Side-chain changes in a minibinder against a DUF4178 protein

The target is a DUF4178 domain-containing protein from Pseudomonadota. Its site is a surface of strands, bearing both charged and nonpolar side chains, together with nearby loops and a helical stretch at the N-terminus.

Target sequence: MGFLQRLFGGGGRRLEHPVFGDLLLIRAKHGAYWEGETQLAGRPLTLAIEAPGESEPVPGQVAFFERYTQDPDLAFHKGEDLLVGEYEQWVRRQFPADWREAFEWVALSIPADGDEFKPWDLSFECLQDGTARRHFTCHIERGHVVRVEVSG

Starting binder, 75 residues: QEKLIKLLDAYDRLTPEEFAKGYADLKITSPPVRFFAKREFRRRGILPGLKAVELAQALGNPELLAAAIEESRKQ

The predicted pose of the binder on its target:
């Protein structure tokens, strides 16, 4: 028995999903989403899965997840031009030939129905930024990265 | 954020209740910032025994966060 079960007693709405694993329903200002985590090449990737009407994840969202996690280069290339520009501005170094030397992919939002034309985002942690560990978030609208937000 | 980093830097000096209140006062609600906080907790070894969803749950509930910290410090 884990100490959280002794302390919390089943708080929050939880879901065990066959693809996404353990999920926690979060109710936010702009709607509900499932928060979870998966492993990608032995590293954690945090998930935010849009949950319109607080519904469980649907097959389109699984397909979206599998498309990007089975080929992480697709995720990076979505925002490559803007990510490279922000990296060189903030880090003051030339972007490396292999993006994995500069970034670790750490977060993915999955839009309702897995519809890539709806807003979504993905975040990279900067590996070559000393101890700061800045996060670079690609905000995607209508299938294109419209802005990279730098935080941390 | 700067405030989050300062709170995390003070973790060892704060009681569980002080830390949990400090975190709640940051009002972290956006998913990218929540994700950043979770990674910082892990990097710093704060609550290392929690599964990802348990940490997410504790970060959304100050009483749970304080209780989890108190229990963690006993071990």
């Amino acid at each position: 028995m884990g100490f959280l079960q002794r302390l919390f007693g089943g708080g929050g709405r939880r879901l065990e999903h066959p693809v996404f694993g353990d999920l926690l329903l979060i109710r936010a200002k702009h709607g509900a989403y499932w928060e979870g985590e998966t492993q990608l090449a032995g590293r954690p990737l945090t998930l935010a899965i849009e949950a319109p009407g607080e519904s469980e994840p649907v097959p389109g969202q699984v397909a979206f997840f599998e498309r990007y996690t089975q080929d992480p280069d697709l995720a990076f290339h979505k925002g490559e031009d803007l990510l490279v520009g922000e990296y060189e501005q903030w880090v003051r170094r030339q972007f490396p030939a292999d993006w994995r030397e500069a970034f670790e992919w750490v977060a993915l939002s999955i839009p309702a129905d897995g519809d890539e034309f709806k807003p979504w985002d993905l975040s990279f942690e900067c590996l070559q930024d000393g101890t700061a560990r800045r996060h670079f978030t690609c905000h995607i609208e209508r299938g294109h990265v419209v802005r990279v937000e730098v935080s941390g | 954020q700067e405030k989050l980093i300062k709170l995390l830097d003070a973790y060892d000096r704060l009681t569980p209740e002080e830390f949990a209140k400090g975190y709640a006062d940051l009002k972290i609600t956006s998913p990218p910032v929540r994700f950043f906080a979770k990674r910082e907790f892990r990097r710093r070894g704060i609550l290392p025994g929690l599964k990802a969803v348990e940490l997410a749950q504790a970060l959304g509930n100050p009483e749970l966060l304080a209780a989890a910290i108190e229990e963690s410090r006993k071990q």

None of these binders has been made or assayed, so all structures and effects on binding are predictions. Each step alters the incumbent, meaning the best design so far, and is judged against it.

1. What does T29->D, in a binder loop, do? It is expected to enhance affinity. The threonine has no lasting contact with the target, whereas the aspartate forms a salt bridge with target K29, also in a loop. Binder Q57 gains contact with target G11, and binder R43 loses its packing against target R133. The new charge pair is the likeliest source of the gain, and D29 is carried forward.

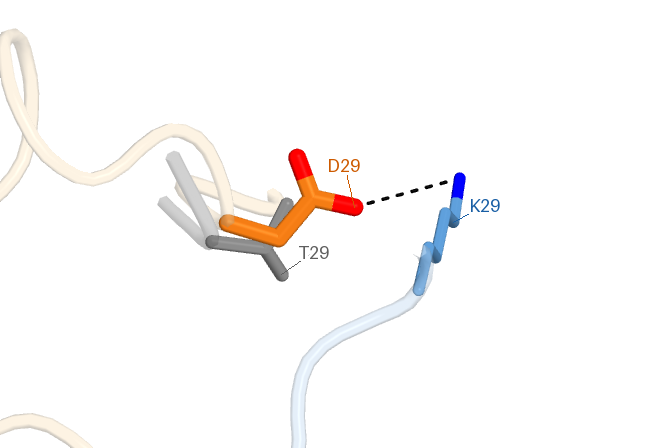
T29->D beside target K29, with the old side chain in gray, the new in orange and the target in blue. Only one of the repeated predictions is pictured each time, with dashes for its possible hydrogen bonds; the description keeps to bonds found in a majority of the models.

2. How does the design fare with V53->E, in helix 4? It is far less likely to bind, by the model. The valine rests against target R14, D22, L23 and L24, while the glutamate variant cannot be placed reliably on the target. There are thus no new contacts to read, but a carboxylate would plausibly be unwelcome beside the leucines and the acidic D22. V53 stays.

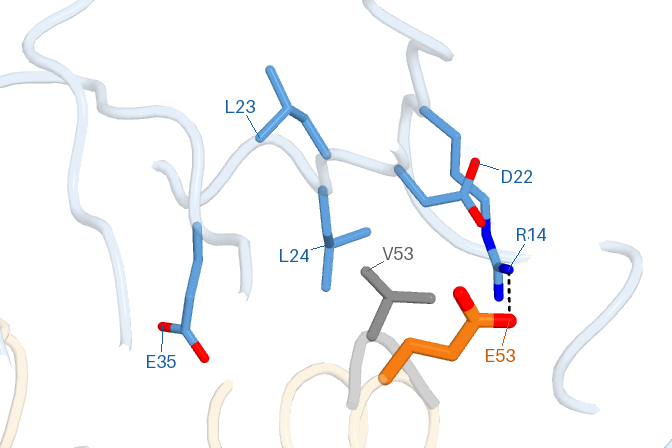
V53->E with target R14, D22, L23, L24 and E35.

3. What follows from G60->S, also in helix 4? A large enhancement of affinity is expected. The glycine makes no regular contact and the serine only grazes target I26, so the contacts do not explain the size of the effect. Serine is less flexible than glycine and may steady the helix. S60 joins the incumbent.

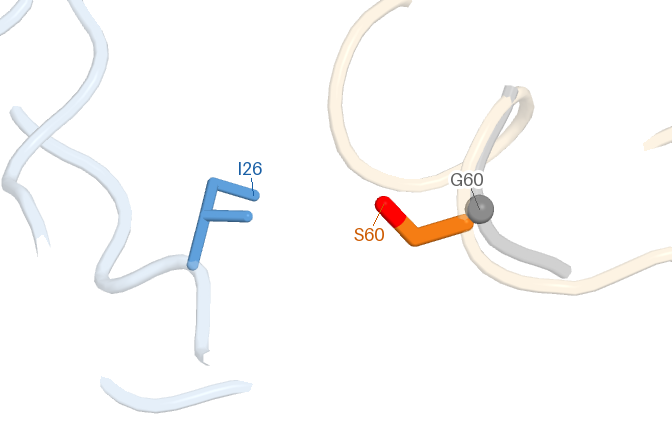
G60->S next to target I26.

4. Does R43->P, in helix 3, help or hurt? This change is expected to reduce affinity sharply. The arginine only brushes target T131 and R133, and the proline has no stable partner. Among other shifts, binder Q1 loses its hydrogen bond to target S151. Proline lacks the backbone NH that a helix uses for hydrogen bonding, so it may distort a helix that supplies much of the interface. The incumbent stands.

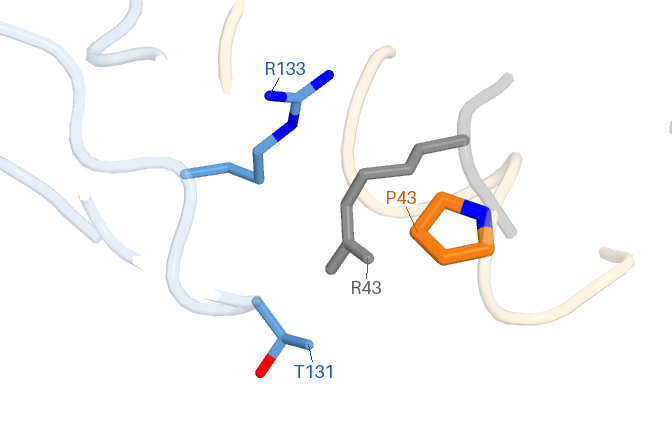
R43->P near target T131 and R133.

5. What happens when P32->S in helix 3 comes with V53->R in helix 4? By the model, binding becomes much less likely. Binder P32 lies against target T137, a contact the serine gives up. The new arginine forms a salt bridge with target D22, but it also brings its positive charge close to target R14 and loses the valine's contacts with L23 and L24. Either change could be responsible, and neither is kept.

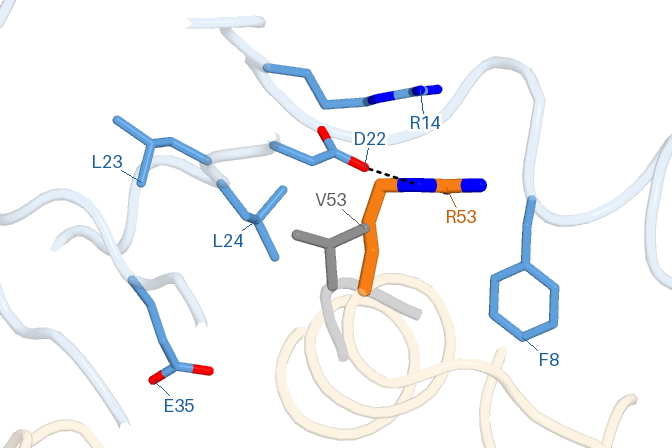
V53->R among target F8, R14, D22, L23, L24 and E35.

6. How does R34->N, in helix 3, compare with the incumbent? Affinity is expected to be greatly reduced. The arginine lies along target E35 and forms a salt bridge with it. Asparagine, shorter and neutral, scarcely reaches target Y33 and E35. Binder F35 picks up target A107, but that apparently cannot replace the charge pair. R34 is retained.

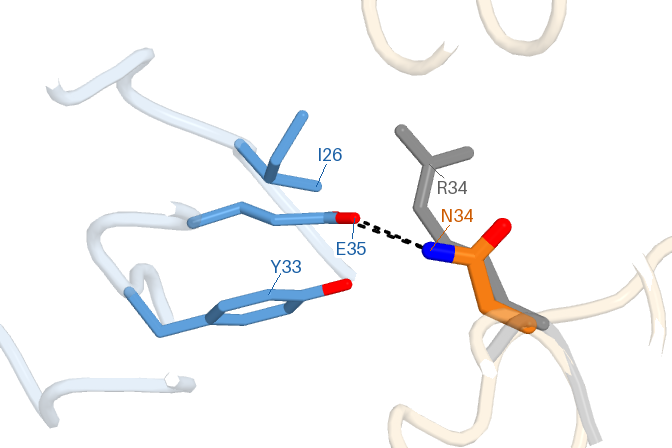
R34->N with target I26, Y33 and E35.

7. What comes of F36->Y in helix 3 together with L64->Y in helix 5? The design is more likely to bind, by the model. Binder Y36 keeps the phenylalanine's contacts with target H135, S151 and G152. On the target's N-terminal helix, binder Y64 meets L4 and F8, where the leucine meets L7 and F8. Target F8 also gains binder A67 as a neighbour and loses binder L50. An aromatic ring may suit this nonpolar patch, though the credit cannot be divided between the changes. Both enter the incumbent.

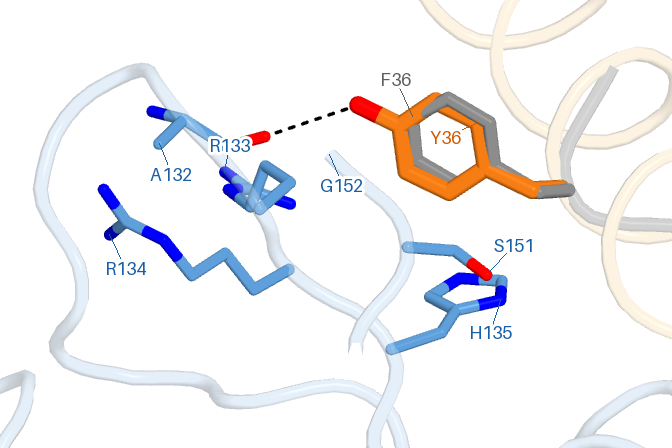
F36->Y with nearby target residues, including R133, H135, S151 and G152.

8. What is the effect of V53->I, in helix 4? It is expected to reduce affinity. The isoleucine keeps the valine's contacts with target R14, D22 and L23 and adds L24. Further along the helix, however, binder A56 loses target E35 and binder Q57 loses target G11. The extra bulk may nudge helix 4 out of place, so that a local gain costs contacts nearby. Valine remains.

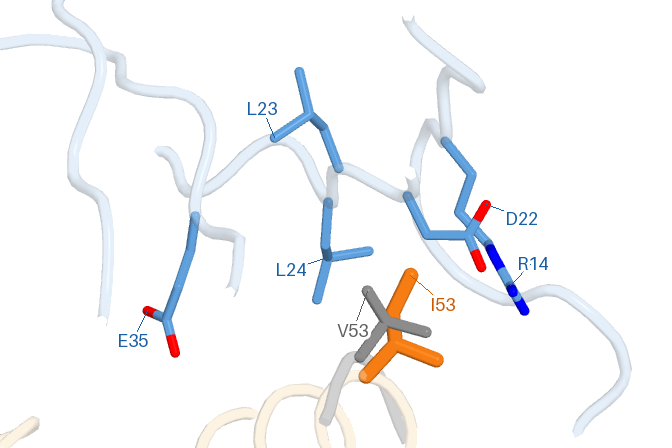
V53->I against target R14, D22, L23, L24 and E35.

9. Where do R43->M in helix 3 and A52->V in helix 4 leave the design? They leave it far less likely to bind, by the model. The methionine loses the arginine's contact with target R133. The valine keeps the alanine's contact with target E37 and adds G36, while binder R39 loses its salt bridge to target E104. Crowding by the branched valine could shift the binder, but removing R43 may matter too, as it may in step 4. Both changes are dropped.

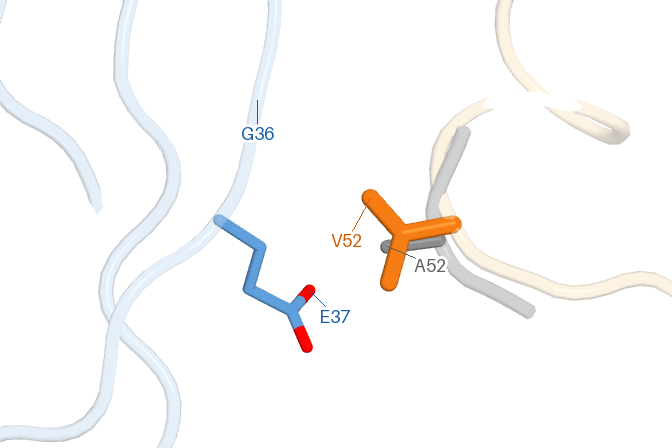
A52->V beside target G36 and E37.

10. How does P32->D in helix 3 fare alongside A56->T in helix 4? A large reduction in affinity is expected. The aspartate trades the proline's contact with target T137 for a place near target D121 and E149, which share its negative charge. The threonine keeps the alanine's contact with target E35, adds a hydrogen bond to it and reaches L24. Repulsion at binder position 32 looks the likelier cause, although this step does not isolate it. The incumbent is unchanged.

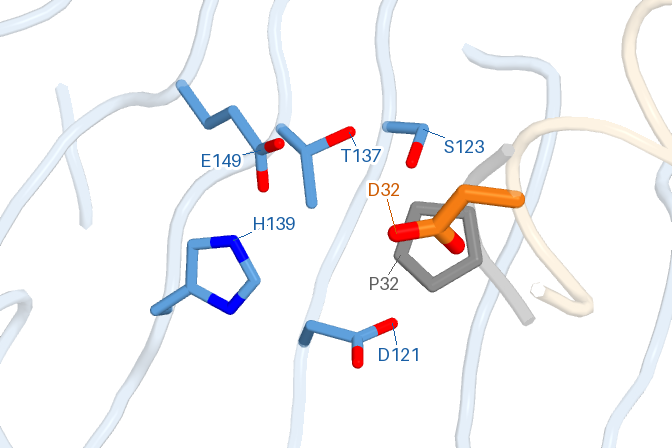
P32->D with target D121, S123, T137, H139 and E149.

11. What results from R42->N in helix 3 plus E71->F in helix 5? The model makes this variant much less likely to bind. The arginine's salt bridge to target E37 disappears, and the asparagine finds no regular partner. The phenylalanine covers target F3 and L4, where the glutamate meets only F3. The lost charge pair probably outweighs any benefit from the added nonpolar contact, but neither change is tried alone. Neither is carried forward.

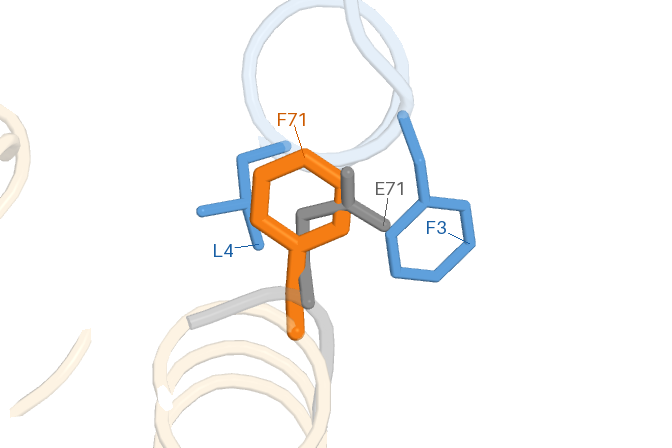
E71->F next to target F3 and L4.

12. What if V33->G in helix 3 is combined with Q57->A in helix 4? Together they are expected to reduce affinity greatly. The valine's faint contact with target E149 and S151 vanishes, and the alanine only skims target G11 and L24, against which the glutamine sits. Binder P32 leaves target T137, and binder F35 moves from target E35 and A48 to V106 and H135. Glycine may loosen helix 3 while alanine removes support from helix 4, in unknown proportions. The incumbent holds.

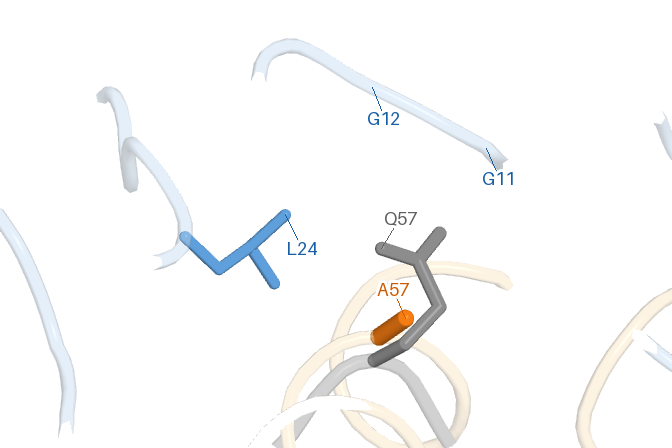
Q57->A with target G11, G12 and L24.

13. Which way does D29->P, in the binder loop, move the prediction? The variant is less likely to bind, by the model. In this incumbent the aspartate touches target A28 and K29 only lightly, and the proline makes no persistent contact. As in step 1, aspartate outranks a neutral residue, which suggests that even a loose attraction to target K29 is useful. Proline may also constrain the loop. D29 stays.

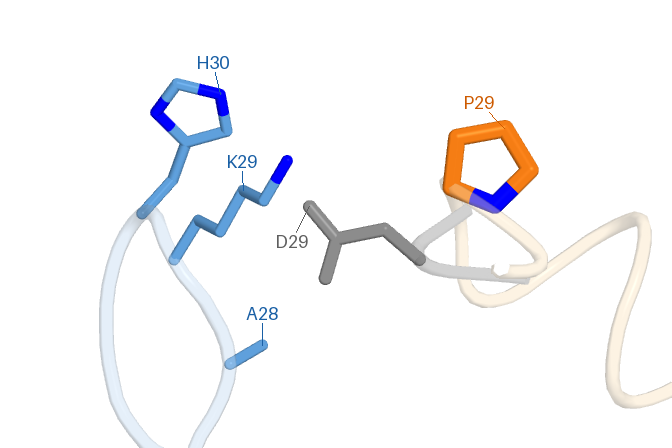
D29->P near target A28, K29 and H30.

14. What does V33->D do in helix 3? It is expected to cause a steep reduction in affinity. The valine is only just in contact with target E149 and S151, but an aspartate there sets a negative charge close to E149. Repulsion is a reasonable inference, and aspartate's weak preference for helices may add to it. The incumbent keeps V33.

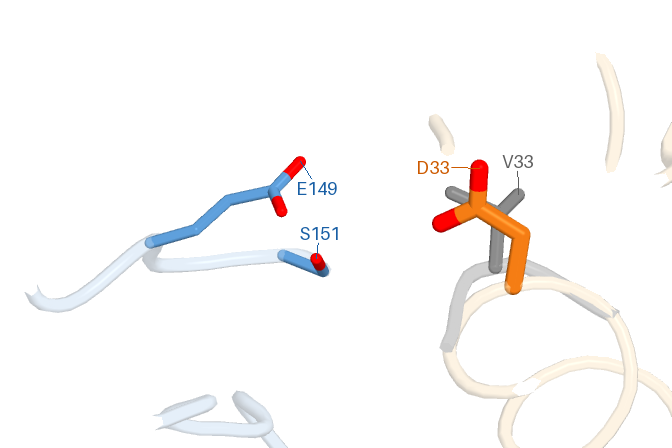
V33->D beside target E149 and S151.

15. How do R34->N in helix 3 and Y64->F in helix 5 perform together? Binding is far less likely, by the model. The asparagine makes a hydrogen bond to target E35 in place of the arginine's salt bridge. The phenylalanine keeps target F8 but loses L4, and binder A67 also parts from F8. R34->N alone carries a large predicted penalty in step 6, so it could account for this result, leaving the effect of Y64->F unresolved. Both are set aside.

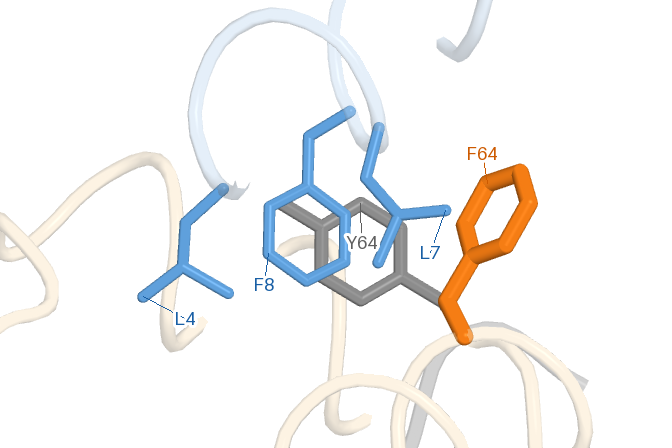
Y64->F with target L4, L7 and F8.

16. What is the outcome of D29->P in the loop with E40->F in helix 3? The pair is expected to reduce affinity severely. In the incumbent, binder D29 lightly contacts target A28 and K29, and binder E40 just reaches target R133. The variant has no dependable modelled position, so its contacts offer no explanation. Since D29->P alone costs less in step 13, E40->F seems to add to the damage, perhaps by removing an attraction to target R133. Neither is adopted.

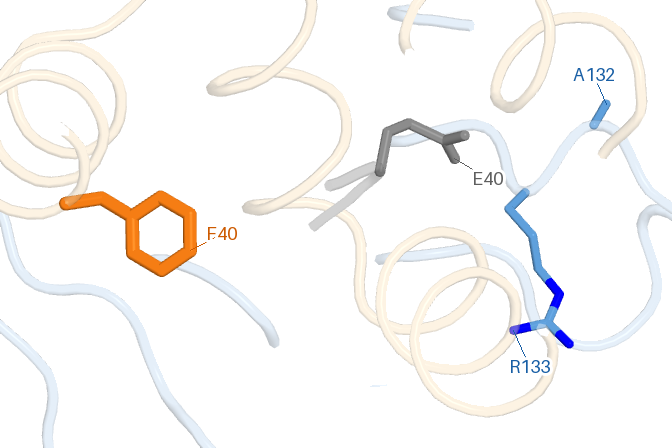
E40->F near target A132 and R133, with the variant laid onto the incumbent's pose.

The best design overall is the incumbent from step 7, which carries T29->D, F36->Y, G60->S and L64->Y. By the model, it is far more likely to bind than the starting binder, and its interface is predicted with confidence.

Final sequence: QEKLIKLLDAYDRLTPEEFAKGYADLKIDSPPVRFYAKREFRRRGILPGLKAVELAQALSNPEYLAAAIEESRKQ

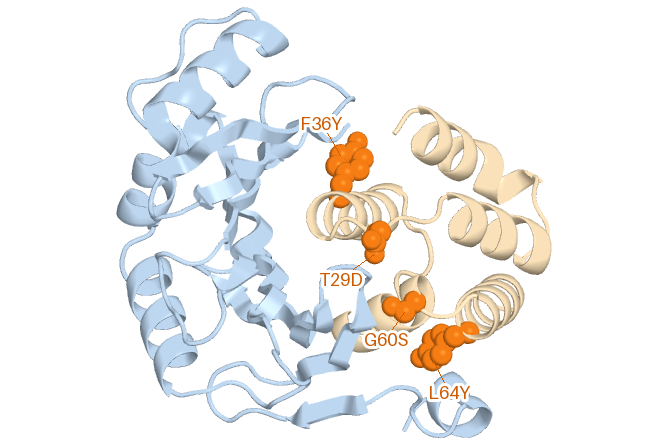
The whole final complex, with the target in pale blue, the binder in pale orange and the side chains that differ from the start as orange spheres.

Against this target, the predictions favor a binder whose helix 3 offers long, positive side chains to the acidic strands. Binder R34 and K38 pair with target E35, binder R39 with target E104 and E125, and binder R42 with target E37. Of these, only R34 is varied alone. Rings fill out the same face: binder P31 and P32 meet target Y33 and T137 respectively, binder F35 lies over target Y33, E35, T46 and A48, and binder Y36 sits by target H135 and the C-terminus.

On helix 4, the predictions prefer a compact nonpolar residue at binder position 53, with valine ahead of isoleucine, and serine over glycine at 60. Binder A52, A56 and Q57 also line the interface, though their replacements appear only in paired changes. On helix 5, binder Y64, A67, A68 and E71 cover the patch formed by target F3, L4 and F8, with Y64 favored jointly with Y36. In the loop, an aspartate at binder position 29 suits target K29.

The predictions argue against acidic residues at binder positions 33 and 53, and probably 32, all of which lie near target acids. They also disfavor proline at 29 or 43, and short neutral residues in place of the salt-bridging arginines. Lightly touching positions deserve care as well, since single changes at binder positions 33, 43 and 60 each have a large effect on expected affinity.